Client: What surface of the target does this minibinder cover? The target is a putative bacterial pre-16S rRNA nuclease.

Target sequence: MGRVLGIDYGTVRVGIAMSDPMRIISSPHATIPYKSDKALVKDILDLMKEYDADEIVLGHPMGLSGNKTKKTEEVEKFCEMLRSTGVIVHLVDESFTSEEAKKIMHKMKKKSGHNKEMVDMIAASLILKDYLNSIKF

Starting binder: SEEEGRERLKAEAMRELARFARMVRDWVKENLHEEGEDAEDVREFGRLAARMIQERLEAIERQ

Here is the predicted structure of the unmutated complex.
């Protein structure tokens, strides 16, 4: 059983998280620049090969009222592109376990004056954590 | 053996968790400016990450 890769999709930066081989923990791994959906697919496939990952968890953002947003549609389009390569992709609601975590992450992604790469990686790790909890509990 | 393999993977998970913890600590040190208007937000983010680390430690220990 291979690792699971967690993805926080964005059109500026993309946050990457990685599980351990036992799928117990999720850890921040990297933040990579966004260039295009096509380039991102290649980067992800390369990471999966390098780290022996079998599955992807992709954050599925929804509006606060539960309505689809432009970001929702961009993620769904990317998901279709990624799935077309044969990769197993799980779309996971970006609700995080608490509204507190959601608000903290939203606030930190908008602010300036700090290293945003860690924030992006933690966002990916939270998405992956929610998935790992759902398959163990 | 299967038990030896499980302990090796558990140890690997612990090392990865320790790296995660150090990354968070270093990020907070670099980005926390006590007199800045964002200081409390940085602290809140650090506390969120610390909770994630503690929960994962407990999950590893249950293995």

Consultant: The binder's two helices cover a largely nonpolar face of the target's helices, including I104, M105, M108, M118 and I122, and a neighbouring stretch of strand and loop from D20 to P28. Charged target residues such as R3, K107, K111 and K129 line the rim. All structures and outcomes here are model predictions, plausible but untested by experiment. Each mutant is compared with the working design, the best binder so far.

Client: What does W27->F do? The binder's W27, in helix 1, lies against target M108, H114, N115 and M118 and hydrogen-bonds to the N115 backbone.

Consultant: Predicted affinity falls. Phenylalanine reaches target V119 but loses H114 and the hydrogen bond, and binder N31 also loses its bond to N115. The site probably suits tryptophan's combination of a broad ring and an NH donor.

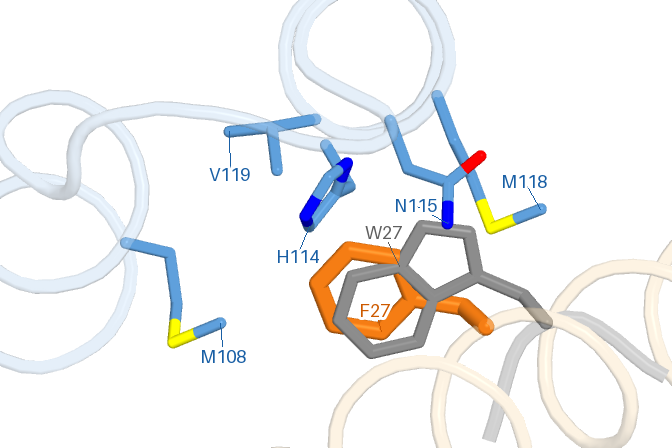
W27->F near target M108, H114, N115 and M118, with the old side chain gray, the new one orange and target residues blue. Only one of the repeated predictions is pictured each time, with dashes for its possible hydrogen bonds; the text counts only contacts that most of the models share.

Client: And N31->K + D41->Q + E55->Q? N31 touches target H114 and bonds to the N115 backbone, while in helix 2, D41 pairs with target K107 and K111, and E55 with K129.

Consultant: This mutant is far inferior by the score, with no reliable placement on the target. Removing acids and adding a lysine may sit badly with the lysine-rich rim, though no single change can be blamed.

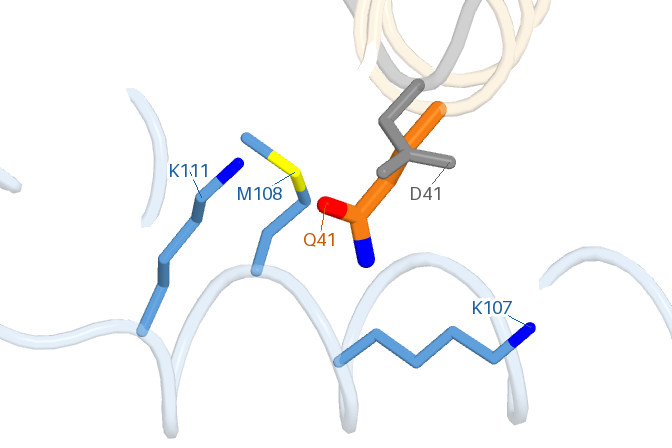
D41->Q beside target K107, M108 and K111.

Client: Take D41->Q + M52->Y + A59->W, all in helix 2. D41 has those salt bridges, M52 rests on target I122, S125 and L126, and A59 grazes I24.

Consultant: Predicted affinity falls sharply, and the model cannot settle on a bound arrangement. The added rings might crowd the interface, or the lost charge might matter.

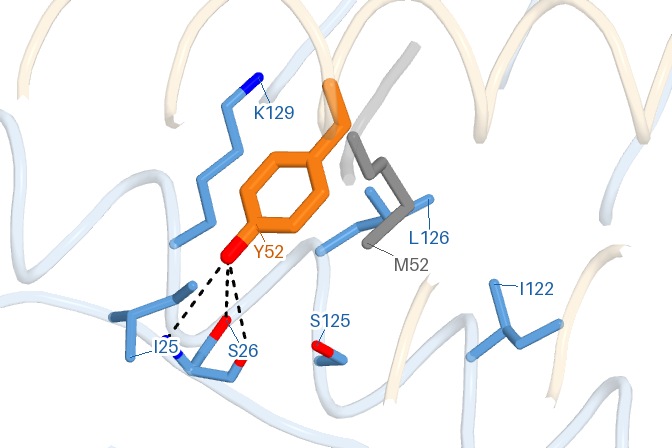
M52->Y near target I122, S125, L126 and K129.

Client: What about E61->A? E61, late in helix 2, has no lasting contact with the target.

Consultant: Predicted affinity holds level, so the starting sequence remains the working design. Alanine makes no steady contact either, which probably explains the tolerance.

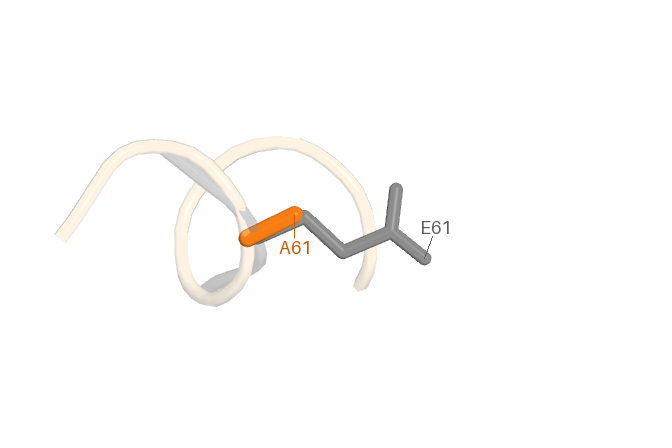
E61->A, with no target residue close enough to draw.

Client: How does E16->K + N31->F + A59->V fare? E16, in helix 1, forms a salt bridge with target R3; N31 meets H114 and N115, and A59 skims I24.

Consultant: It is expected to reduce affinity greatly, and its docking is uncertain. Lysine could repel target R3, and phenylalanine's side chain cannot hydrogen-bond as asparagine's does, but these effects are not separated.

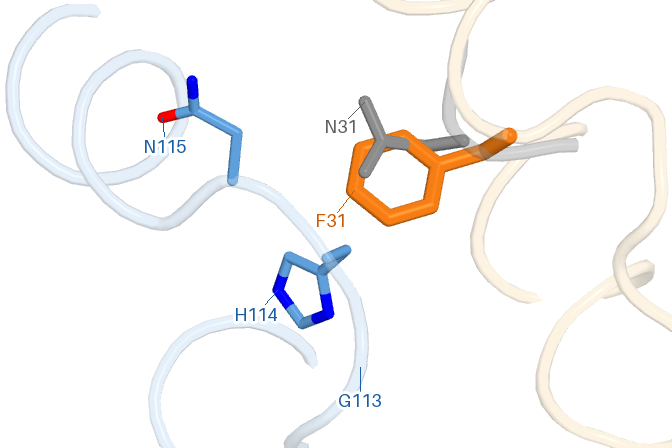
N31->F, laid onto the earlier design's pose, near target G113, H114 and N115.

Client: And A50->G, at a helix 2 position with no steady target contact?

Consultant: The two are about equal by the score. Glycine also stays clear of the target, and binder A13 loses touch with target D20 at no evident cost. The working design stays.

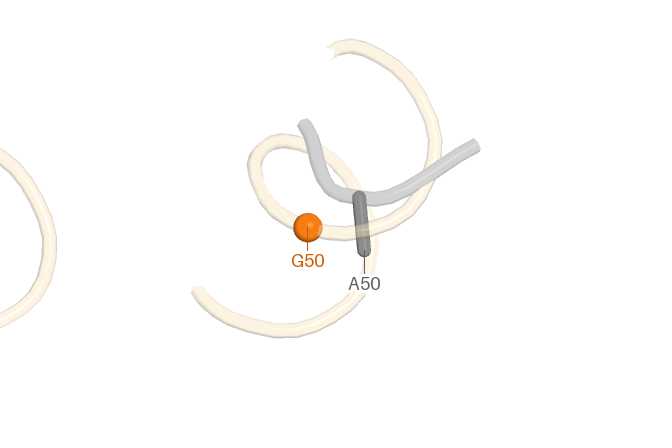
A50->G, with no target residue within drawing range.

Client: Consider E16->N + E55->K + Q63->F. The glutamates pair with target R3 and K129, and the terminal Q63 lies on M22 and I24.

Consultant: Predicted affinity falls a long way, with no dependable binding position. Both glutamates' salt bridges are forfeited and a lysine would face target K129, so charge is a plausible cause.

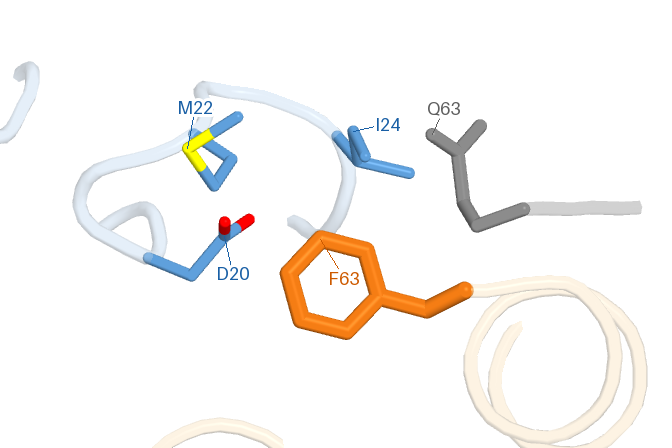
Q63->F beside target D20, M22 and I24.

Client: What of L9->I + K10->M + F45->S? In helix 1, L9 covers target P21 and M22, and K10 brushes M22. F45, in helix 2, nestles among I104, M105, M108, M118, V119 and I122.

Consultant: The mutant is much inferior by the score and finds no convincing fit. A small, polar serine would leave that oily pocket unfilled, making it the likeliest suspect of the three.

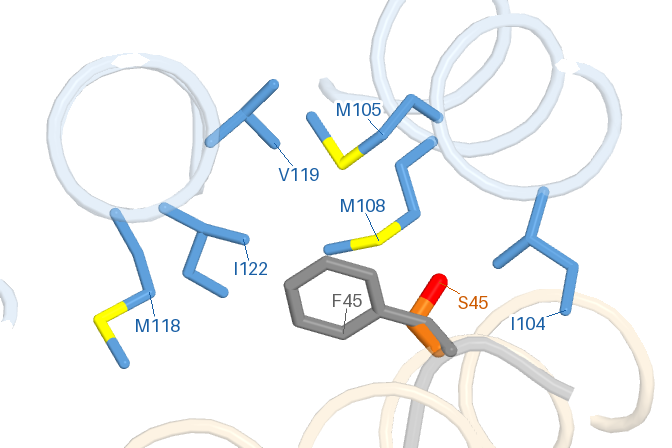
F45->S among target I104, M105, M108, M118, V119 and I122.

Client: Suppose we make E16->M, replacing the partner of target R3.

Consultant: Predicted affinity rises greatly, and this becomes the working design. Methionine gives up the salt bridge and lies along target M18, S19, D20 and S27, while binder F20 gains contact with M118. A flexible, uncharged side chain may bury more surface here and seat helix 1 better.

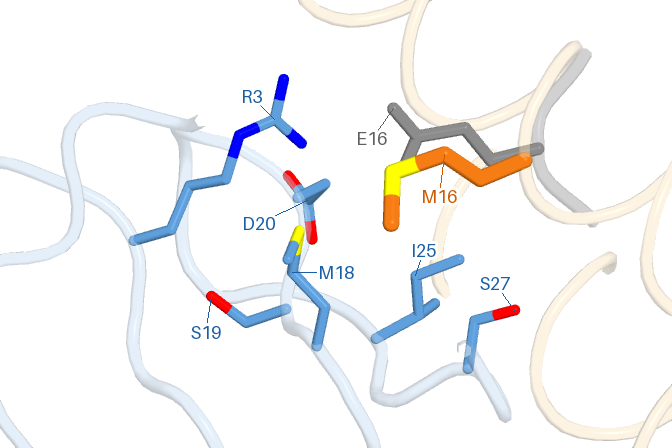
E16->M near target R3, M18, S19, D20 and S27.

Client: What happens with L9->P + F20->V + F45->L? L9 covers target P21 and M22, F20 in helix 1 touches P28, M118 and I122, and F45 fills its pocket.

Consultant: A large fall in affinity is predicted, and the complex has no trustworthy geometry. Proline tends to disrupt helices, and both aromatic rings give way to smaller groups; any of these could contribute.

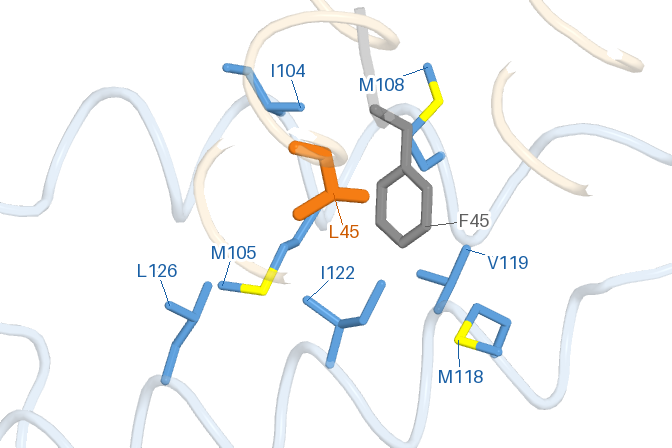
F45->L among target I104, M105, M108, M118 and I122.

Client: And K10->V, where the lysine only brushes target M22?

Consultant: Predicted affinity is essentially unchanged, so the lysine stays. Valine does sit against M22, but that contact is perhaps too peripheral to count.

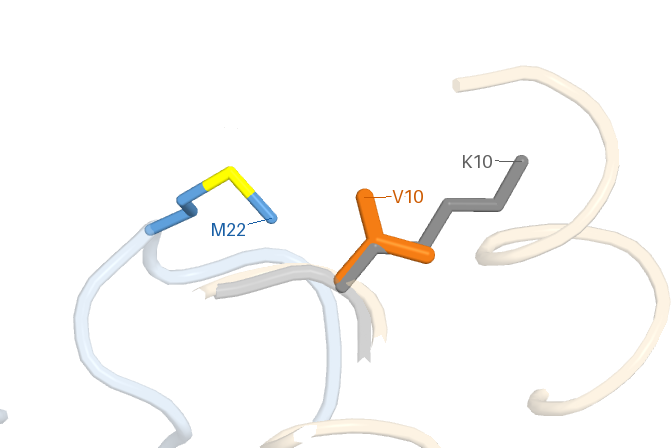
K10->V next to target M22.

Client: How about A59->N? In the working design, A59 grazes target I24 and I25.

Consultant: It is expected to leave affinity much as it is, and is not kept. Asparagine only skims target I24 and K136, apparently adding no firm interaction.

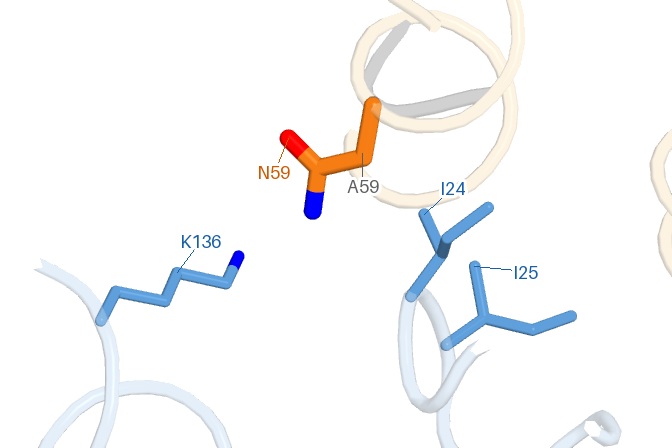
A59->N near target I24, I25 and K136.

Client: What does F20->W do to the ring that lies on target P28, M118 and I122?

Consultant: It is inferior by the score. Tryptophan keeps P28 and I122 and adds S27, but loses M118; binder L17 also reaches target I25. The larger ring may fit less well between the target's strand and helix.

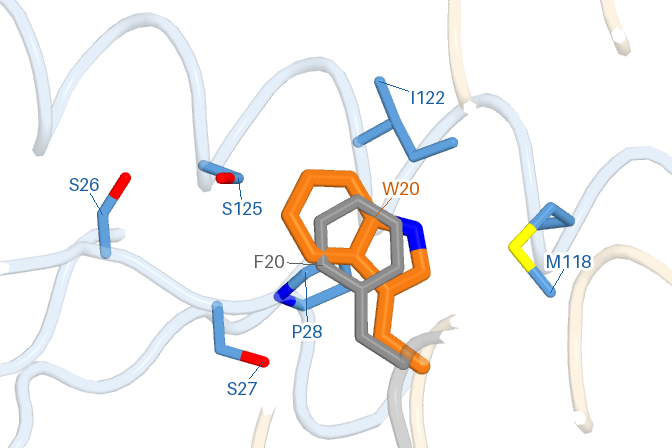
F20->W near target S27, P28, M118 and I122.

Client: And A13->K + F20->W + F45->E? A13, in helix 1, sits against target D20 and I25, while both phenylalanines occupy their nonpolar sites.

Consultant: Predicted affinity falls steeply, leaving no credible bound structure. F20->W is already unfavorable alone, and burying glutamate in the pocket around target M105 and I122 probably adds to the cost, as might lysine's bulk.

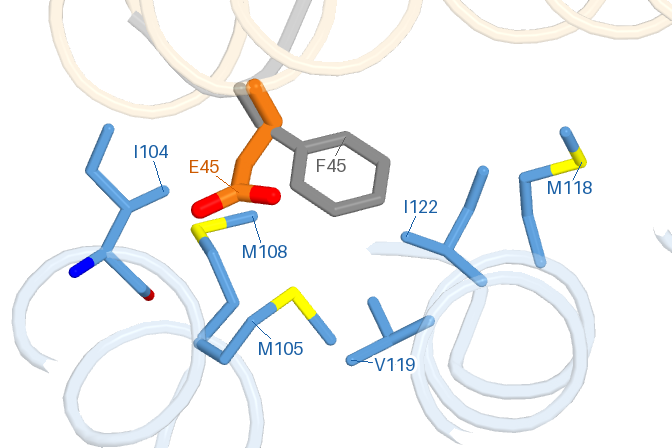
F45->E, laid onto the earlier design's pose, among target I104, M105, M108 and I122.

Client: Take V24->T + E55->N + R56->G. V24, in helix 1, grazes target M118, and E55 pairs with K129. R56, in helix 2, lies on I25 and hydrogen-bonds to S26 and S125.

Consultant: This mutant is expected to enhance affinity and becomes the working design. The new residues only brush target M118, K129 and I25, respectively, so the salt bridge and hydrogen bonds go. However, binder M16 and L17 now meet target I25, and F20 meets S27, although binder M52 leaves I122. Removing the arginine may let helix 1 settle closer, but the credit belongs to the set.

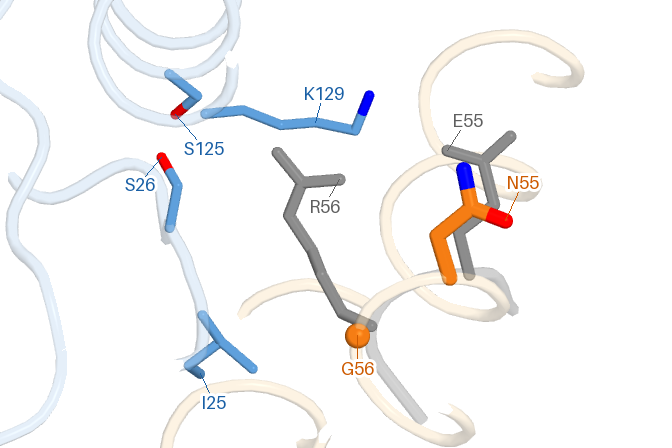
R56->G and E55->N near target I25, S26, S125 and K129.

Client: What about R19->Q? R19, in helix 1, hydrogen-bonds to the backbone of target P28 and H29.

Consultant: Predicted affinity scarcely moves, and R19 stays. Glutamine makes no lasting contact, suggesting those bonds add little, perhaps because water can replace them.

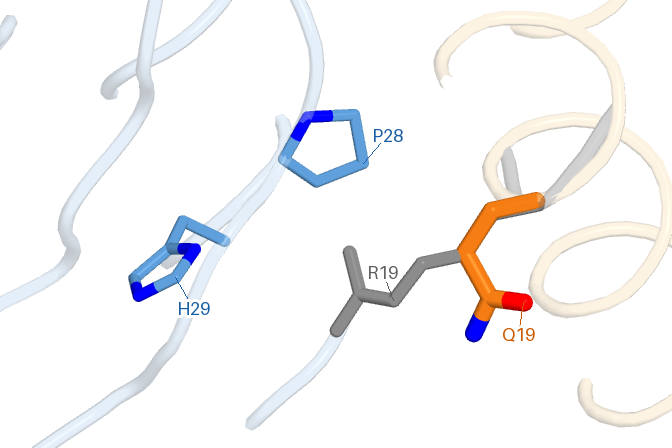
R19->Q beside target P28 and H29.

Client: And E44->D? E44, in helix 2, rests on target I104 and pairs with K107.

Consultant: By the score it is a tie, so E44 remains. The shorter acid keeps I104 but loses the salt bridge, which therefore seems dispensable.

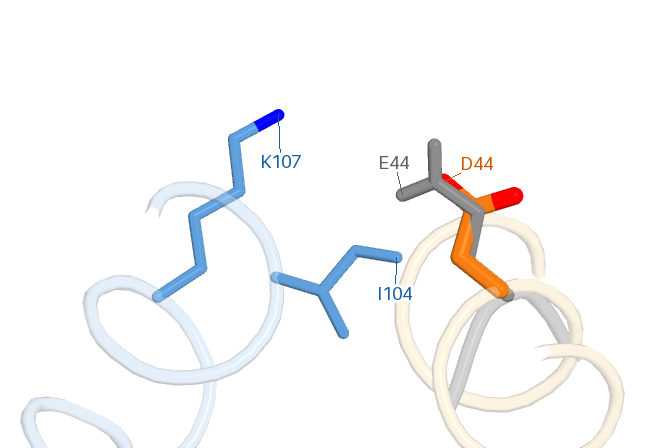
E44->D beside target I104 and K107.

Client: How does T24->Y + W27->D + F45->Y do? T24 grazes target M118, W27 spans M108, H114, N115 and M118, and F45 occupies its pocket.

Consultant: It is expected to reduce affinity severely. Y24 still only grazes target M118, D27 retains just M118 and loses the hydrogen bond, and Y45 keeps most of the pocket but not M118. Losing tryptophan probably matters, given W27->F, though a buried tyrosine hydroxyl could also be costly.

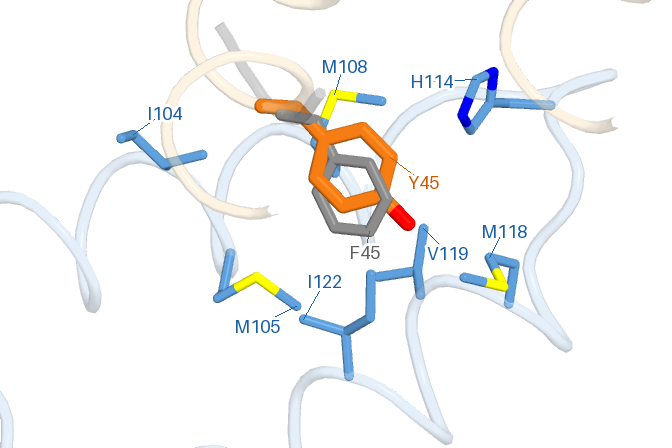
F45->Y among target I104, M105, M108, V119 and I122.

Client: What of M16->E + A50->G + Q54->R? M16 now lies along target M18, S19, D20, I25 and S27, while the two helix 2 residues make no steady contact.

Consultant: Predicted affinity stays about the same, and the working design stands. Glutamate regains target R3 and touches D20, while G50 and R54 stay off the target. The contacts do not explain why undoing E16->M costs so little. Methionine's advantage may depend on the surrounding sequence, or the accompanying changes may compensate.

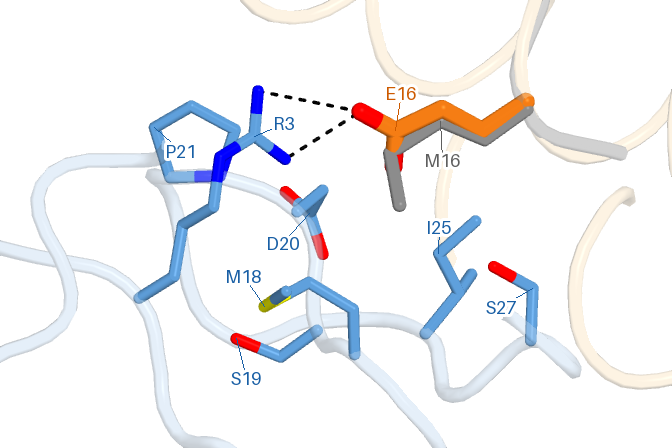
M16->E near target R3, M18, D20, I25 and S27.

Client: Which design comes out best overall?

Consultant: The one carrying E16->M + V24->T + E55->N + R56->G. It is far superior to the start by the score, and its interface is modelled with confidence.

Final binder: SEEEGRERLKAEAMRMLARFARMTRDWVKENLHEEGEDAEDVREFGRLAARMIQNGLEAIERQ

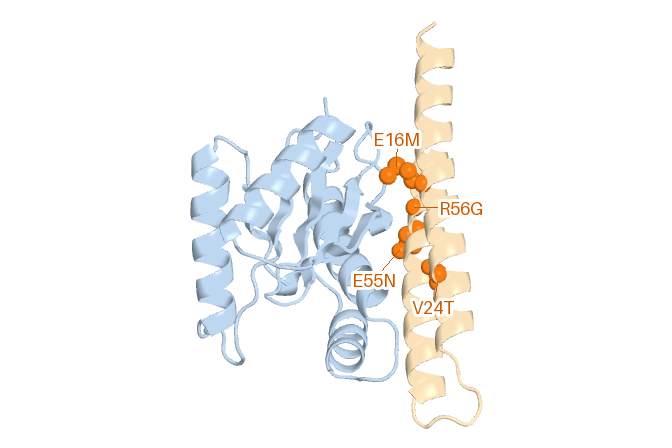
The final complex, with the target pale blue, the binder pale orange and side chains that differ from the start as orange spheres.

Client: So what does this target want from a binder?

Consultant: The predictions favor a nonpolar core built on well-sized aromatic rings. Binder position 27 prefers tryptophan, which packs near target M108 and bonds to the N115 backbone, and position 20 prefers phenylalanine to tryptophan, between target P28 and I122. F45 fills the pocket around target M105, M108 and I122, flanked by binder L48. Every mutant altering F45 fares far worse, though it never changes alone.

Methionine is favored at binder position 16, beside target M18 and S27, although glutamate matches it in one later combination. T24, N55 and G56 are favored as a set. Binder acids D38 and D41 complement target K107 and K111, but their individual worth is unresolved, and the polar bonds of R19 and E44 appear optional. Binder positions 10, 50, 59 and 61 tolerate the single changes tried.

The predictions argue against shrinking the core rings, putting charge in their place, or combining the loss of several rim acids with new lysines facing the target's basic residues.